Edits to a minibinder against a Eubacteriales DUF3788 protein

The target is a DUF3788 domain-containing protein from Eubacteriales. The site is formed mainly by strands and loops, where aromatic and aliphatic side chains lie among several lysines. All structures and outcomes here are computed predictions, and none comes from measurement.

Target sequence: MDWQDMFFQDNKPTPEQIKAFINSPLWDNLNNALTSTYDVEPKLEYSKCSMQRGWNVKYKKRGKSLCTLYPQEGSFKALVIVNESNRVEVDLFINTCCDYIKQIYSEIDFFKGSKWLMIQIDNTSVLNDTLELIKFRA

Starting binder, 94 residues: SLMERAIALLEEAMREGEPDEDVMRELTGPTFEDAIERFLAGDPEEAERNPEALEAARYVLYLARIFGGGDSPRIRRLRRELDERAAEVRRRLQ

Modelled complex:
């Protein structure tokens, strides 16, 4: 059953329902790392976009996005934005990342000052690299 | 033009630093796929005169893909053709 079919705009999921749908320990790992590191609370927002319709989980610090999380059955994706002002440092960091992160980063160049990375969080190496990328937003 | 509108919407999205739902809905819709196809079918020298439009078209297709719907045969073909056009432009400017 698709995420959007379980939780309509007027039927906001609980944290327990989100966790159960994702059914991955990486979900708790990422959320705990973000809340403990940045002292922030996630915010659920509903998207009407036909390609990503449904509730997503947003983390912000001082009005800036740290990431947006999109639930999937058995997994989730993280949208992380890289500012071009950090390009030199991020380019160096990417050299240390797993092949998947290198591929995602190389797929597109900066446009109008930023680059959007959509990362499938399927293992610990990807999770750790993603958490480091989020630090550049903080 | 529609490509000029795509550039403006991308600039707004990138300036915000987070997805704006209305902007993303418009950018990832079929209207811009059609506009990109018309751009590619038109004057090859337009890409040389307007490299920003070429970059914007590539980014629109990228966003359509990462937000879930954009790995269709059409999108893959358009992305390949845009990449080939970009490579040709780089060769002609070198």
């Amino acid at each position: 059953m698709d995420w959007q079919d379980m939780f309509f705009q007027d039927n906001k999921p609980t944290p327990e329902q989100i966790k159960a749908f994702i059914n991955s320990p990486l979900w708790d790992n990422l959320n705990n790392a973000l809340t403990s590191t940045y002292d922030v609370e996630p915010k659920l927002e509903y998207s009407k976009c036909s390609m990503q319709r449904g509730w997503n989980v947003k983390y912000k610090k001082r009005g800036k996005s740290l990431c947006t999380l999109y639930p999937q059955e058995g997994s989730f994706k993280a949208l992380v934005i890289v500012n071009e002002s950090n390009r030199v440092e991020v380019d160096l960091f990417i050299n240390t990342c797993c092949d998947y992160i290198k591929q995602i980063y190389s797929e597109i160049d900066f446009f109008k000052g930023s680059k959007w990375l959509m990362i499938q969080i399927d293992n610990t190496s990807v999770l750790n690299d993603t958490l480091e990328l989020i630090k550049f937003r903080a | 033009s529609l490509m000029e509108r795509a550039i403006a919407l991308l600039e707004e999205a990138m300036r915000e630093g987070e997805p704006d739902e209305d902007v993303m809905r418009e950018l990832t819709g079929p209207t811009f796929e059609d506009a990109i196809e018309r751009f590619l079918a038109g004057d090859p020298e337009e890409a040389e005169r307007n490299p920003e439009a070429l970059e914007a078209a590539r980014y629109v297709l990228y966003l359509a893909r990462i937000f879930g719907g954009g790995d269709s045969p059409r999108i893959r073909r358009l992305r390949r053709e845009l990449d080939e056009r970009a490579a040709e432009v780089r060769r002609r400017l070198q």

Binder helices 1 and 5 meet target Phe111 and Trp116, while helix 2 reaches the target loop around Lys48. Each variant edits the running best, initially the starting binder, and is compared with it.

The first variant combines p.Leu10Ala in helix 1 with p.Glu55Ile and p.Tyr59Ser in helix 5. All three original residues touch target Phe111, and Tyr59 also meets target Ile108 and hydrogen-bonds to the Trp116 backbone. The variant ranks lower. Ile55 adds target Asp109, but Ala10 only grazes Phe111 and Ser59 keeps Phe111 alone. Lost packing from the shortened side chains is a plausible cause.

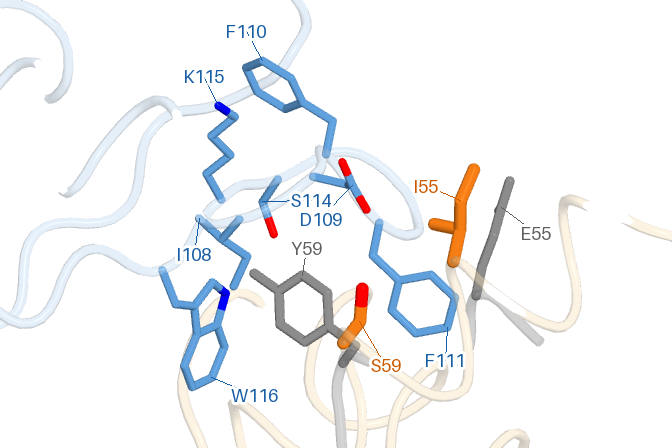
Edits p.Tyr59Ser and p.Glu55Ile near target Ile108, Phe111 and Trp116, with old side chains gray, new ones orange and target residues blue. Here and below, any dashes link polar atoms that lie close in one sampled model; the text follows the consensus of the predictions, so the two can differ.

Edits p.Glu11Trp in helix 1 and p.Leu63Asn and p.Ile66Leu in helix 5 replace residues touching target Lys112, Trp116 and Met118, respectively. The predicted effect is strongly negative. The binder cannot be placed reliably, so new contacts are unknown. Polar asparagine may suit the target's tryptophan poorly, but no edit is isolated.

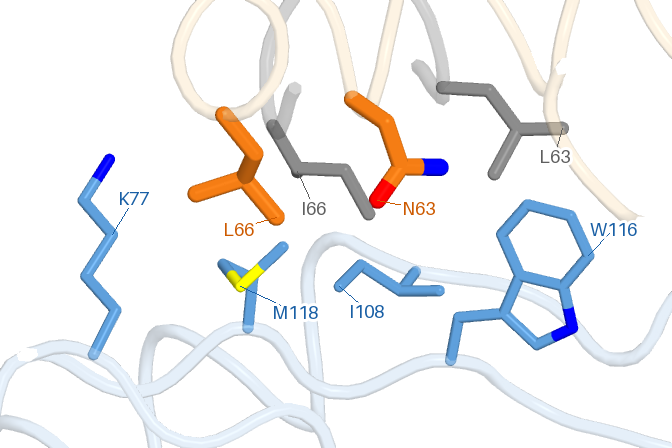
Edits p.Ile66Leu and p.Leu63Asn with target Trp116 and Met118.

Edit p.Tyr59Trp replaces the tyrosine that lies against target Ile108 and Phe111 and bonds to the Trp116 backbone. This variant ranks higher and becomes the running best. Trp59 keeps that packing, extends it to target Lys115 and Trp116, and bonds to the Asp109 backbone instead. Binder Arg58 also gains a salt bridge to Asp109. The larger ring probably fills this surface more completely.

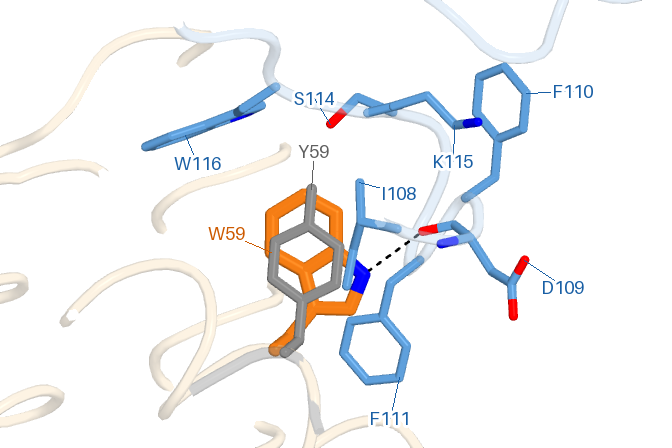
Edit p.Tyr59Trp among target Ile108, Asp109, Phe111 and Trp116.

Edit p.Glu55Leu replaces a glutamate resting on target Phe111, near the similarly charged Asp109. The ranking is essentially unchanged, and the edit is not kept. Leucine retains the Phe111 contact without the charge, while binder Met14 gains Phe111 and binder Met24 loses target Trp116. Any relief of repulsion appears small or offset.

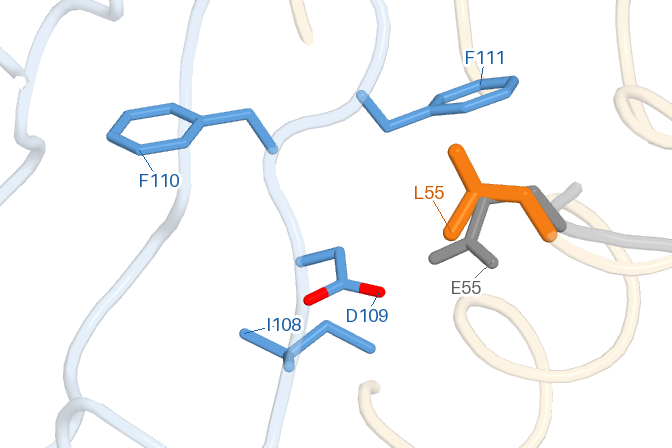
Edit p.Glu55Leu beside target Asp109 and Phe111.

The next variant joins p.Glu55Leu to p.Glu11Asp and p.Glu21Asp. Glu11 touches target Lys112, and Glu21 in helix 2 touches target Ser47 and Lys48 while bonding to the Lys48 and Cys49 backbones. The combination is expected to enhance affinity, and all three edits carry forward. Asp11 and Leu55 keep their packing partners, while Asp21 trades the Cys49 bond for one to Ser47. Since p.Glu55Leu alone is neutral, the shorter acid's fit to this loop may matter, though its contribution is not isolated.

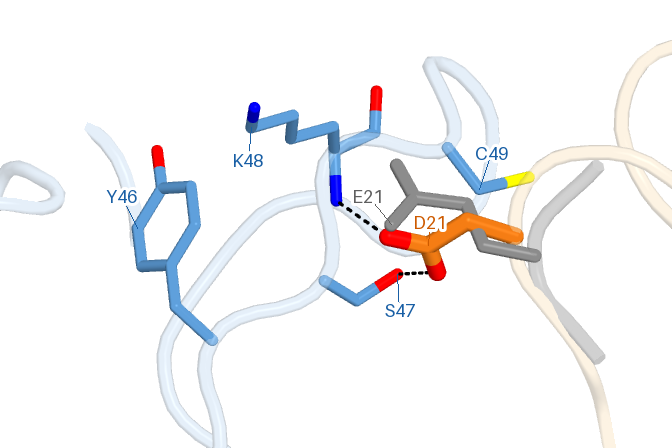
Edit p.Glu21Asp beside target Ser47, Lys48 and Cys49.

Edits p.Ala13Glu, p.Pro19Met and p.Ala56Phe change a helix 1 alanine on target Trp116, a loop proline on target Leu79 and Trp116, and a helix 5 alanine on target Phe111. By the model, this variant is less likely to bind. Glu13 scarcely reaches Trp116 and Met19 loses Leu79. Phe56 stays on Phe111, but binder Leu10 loses that contact and binder Trp59 loses its hydrogen bond. Added bulk and charge may disturb a close fit.

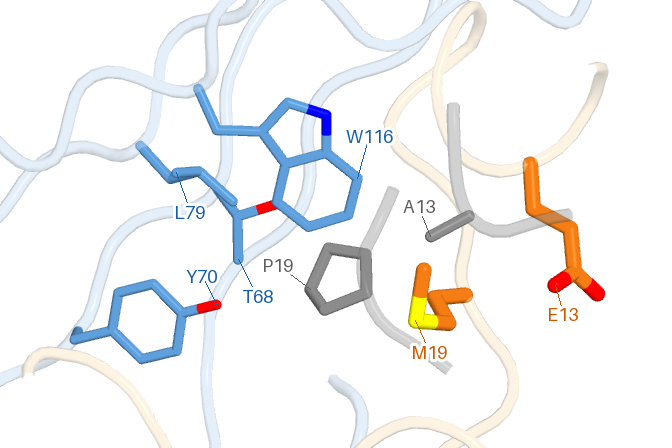
Edits p.Pro19Met and p.Ala13Glu near target Leu79 and Trp116.

Another variant combines p.Leu10Tyr, p.Glu18Ile and p.Trp59Met. Leu10 touches target Phe111, loop residue Glu18 forms salt bridges with target Lys58 and Lys60, and Trp59 covers target Ile108, Phe111, Lys115 and Trp116. It ranks far lower. Tyr10 adds hydrogen bonds, but Ile18 cannot form the salt bridges and Met59 retains only Ile108 and Phe111. Those losses probably outweigh the new bonds.

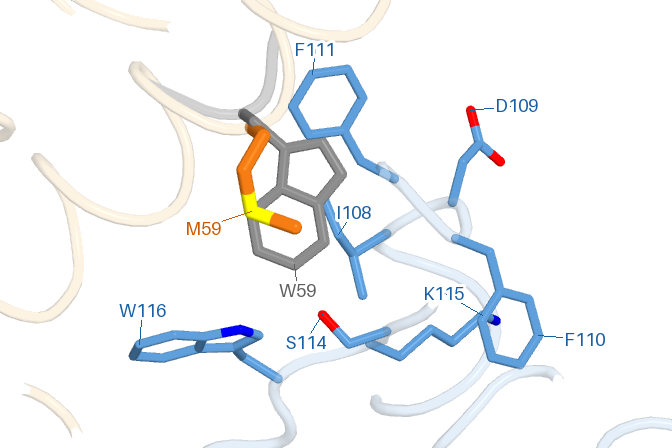
Edit p.Trp59Met among target Ile108, Phe111, Lys115 and Trp116.

In helix 2, p.Arg25Gln changes a residue that only brushes target Cys49. The predicted effect is neutral, and Arg25 stays. Glutamine hydrogen-bonds to the side chain and backbone of target Ser50, perhaps merely replacing bonds to water.

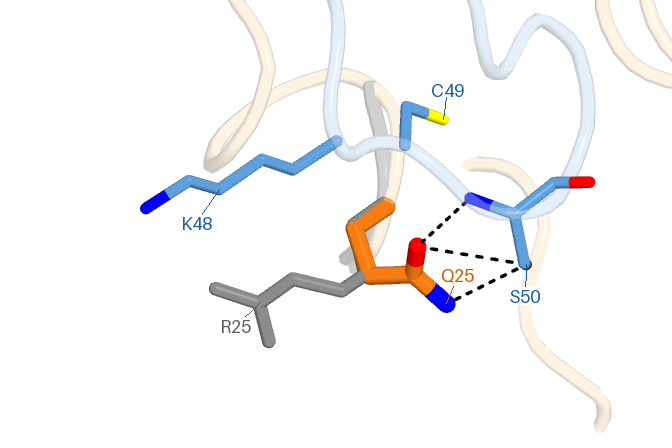
Edit p.Arg25Gln near target Cys49 and Ser50.

In helix 1, p.Met14Ser replaces a methionine touching target Phe111, Lys112 and Trp116. The variant ranks about level and is not adopted. Serine loses the aromatic contacts but bonds to target Ser114 and the Lys112 backbone, which may compensate.

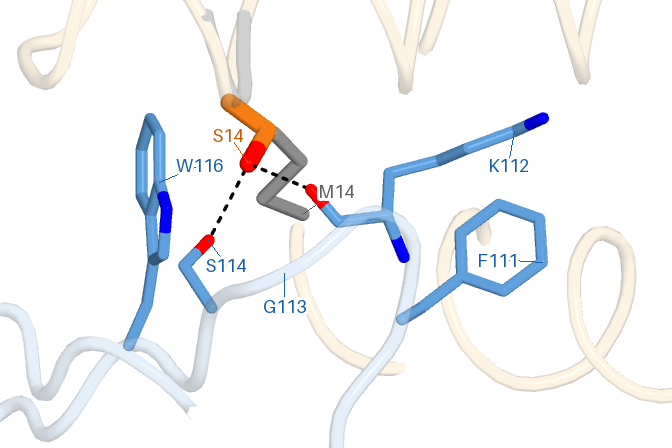
Edit p.Met14Ser near target Lys112 and Ser114.

Edit p.Met14Tyr replaces the same methionine, with the same three target neighbors. It is expected to reduce affinity sharply. Tyrosine touches target Phe111 and Trp116 but loses Lys112, and binder Glu52 loses its hold on Phe111. The rigid ring may be too bulky here.

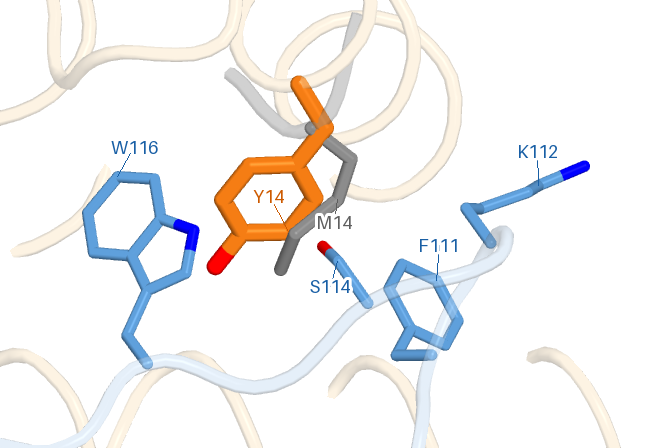
Edit p.Met14Tyr near target Phe111, Lys112 and Trp116.

Edit p.Met14Ala shortens that methionine to a methyl side chain. The ranking hardly moves, and Met14 stays. Alanine touches only target Lys112. Together, these substitutions suggest that methionine's aromatic contacts are dispensable and that avoiding crowding matters more.

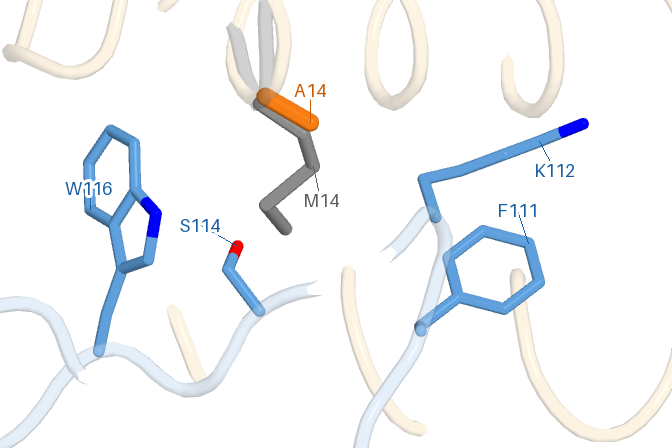
Edit p.Met14Ala near target Phe111, Lys112 and Trp116.

Edit p.Asp11Ser removes the charge from a residue lying against target Lys112. Predicted affinity is about the same, so Asp11 remains. Serine preserves the contact, suggesting that an acid is not required.

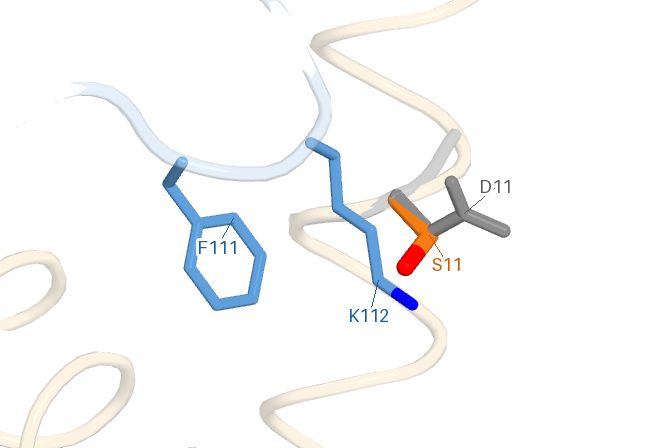
Edit p.Asp11Ser beside target Phe111 and Lys112.

Edits p.Arg25Asn, p.Ala56Asn and p.Ala64Arg come together. Arg25 grazes target Cys49, Ala56 touches target Phe111, and Ala64 in helix 5 has no stable target partner. The model makes this variant much less likely to bind. Asn25 bonds to target Ser50, Asn56 stays on Phe111 and Arg64 reaches target Met51, but binder Glu18 and Arg58 lose salt bridges to target Lys58 and Asp109, respectively. Both variants that enlarge Ala56 rank lower, hinting at limited room, although both contain other edits.

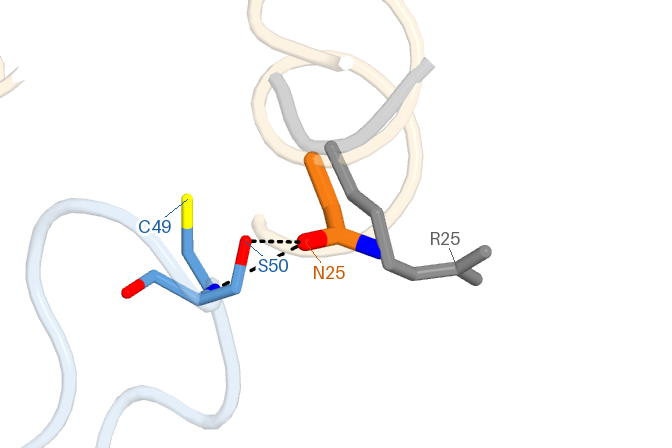
Edit p.Arg25Asn beside target Cys49 and Ser50.

Edits p.Leu10Tyr, p.Asp21Leu and p.Leu63Ile alter the leucines on target Phe111 and Trp116 and the aspartate bonded to target Ser47 and Lys48. The predicted effect is large and negative. The binder shifts, with Leu21 now against target Ser50 and Met51. Tyr10 gains hydrogen bonds and Ile63 keeps Trp116, but binder Glu18 loses its bridge to target Lys60 and binder Pro19 leaves target Leu79. Removing the aspartate's polar anchor may contribute to the shift.

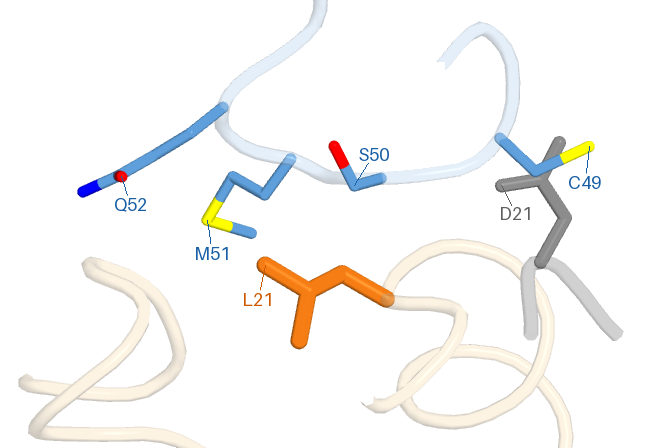
Edit p.Asp21Leu near target Cys49, Ser50 and Met51, with the old binder overlaid on the new pose.

Edits p.Ala13Pro, p.Met14Gln and p.Leu55Tyr replace residues that together cover target Phe111, Lys112 and Trp116. This variant ranks far lower. Tyr55 keeps Phe111, but neither Pro13 nor Gln14 holds a stable contact, and binder Glu18, Pro19 and Asp21 also lose interactions. Proline, which lacks a backbone amide hydrogen, may distort helix 1 and the following loop.

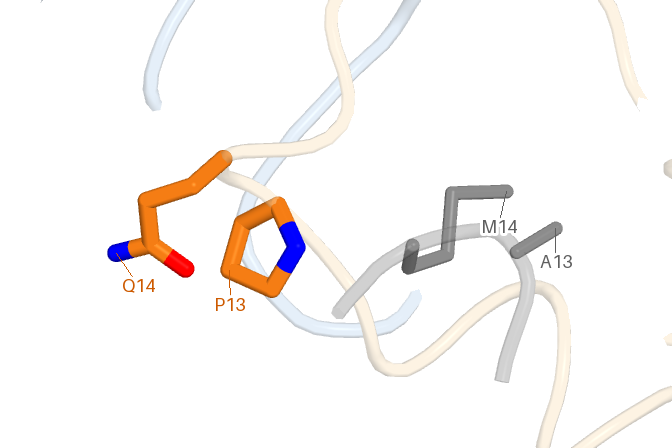
Edits p.Met14Gln and p.Ala13Pro, with the old binder overlaid on the new pose and no target residue near enough to draw.

Edit p.Leu63Phe replaces the helix 5 leucine resting on target Trp116. The predicted effect is positive, and the edit is kept. Phe63 stays on Trp116, while binder Met24 regains that residue, binder Phe67 reaches target Cys49, and the backbone of binder Ile66 bonds to target Gln52. Binder Arg58 loses its salt bridge. Aromatic packing probably seats the neighboring residues more closely.

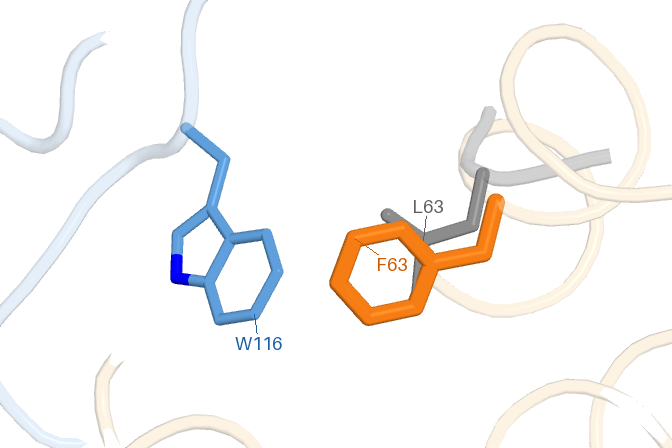
Edit p.Leu63Phe beside target Trp116.

The overall best design carries p.Glu11Asp, p.Glu21Asp, p.Glu55Leu, p.Tyr59Trp and p.Leu63Phe. It ranks far higher than the start, and its interface is predicted with confidence.

Final sequence: SLMERAIALLDEAMREGEPDDDVMRELTGPTFEDAIERFLAGDPEEAERNPEALLAARWVLYFARIFGGGDSPRIRRLRRELDERAAEVRRRLQ

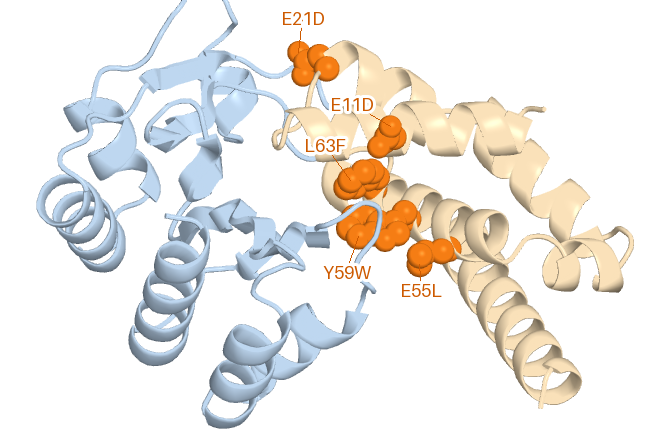
The final complex, with the target pale blue, the binder pale orange and side chains that differ from the start as orange spheres.

The predictions favor a binder that covers target Ile108, Phe111 and Trp116 with nonpolar side chains. The clearest gains come from tryptophan at binder position 59 and phenylalanine at 63, each tested alone. Combined edits suggest keeping binder Leu10 and Pro19, small residues at 13 and 56, Glu18 facing target Lys58 and Lys60, and Asp21 bonding to target Ser47 and Lys48. Binder position 11 tolerates serine, 14 serine or alanine, 25 glutamine, and 55 either glutamate or leucine. The predictions disfavor tyrosine at 14 and, less certainly, nonaromatic residues at 59, asparagine at 63 and proline at 13. They also give little reward to extra hydrogen bonds when existing packing or salt bridges are lost.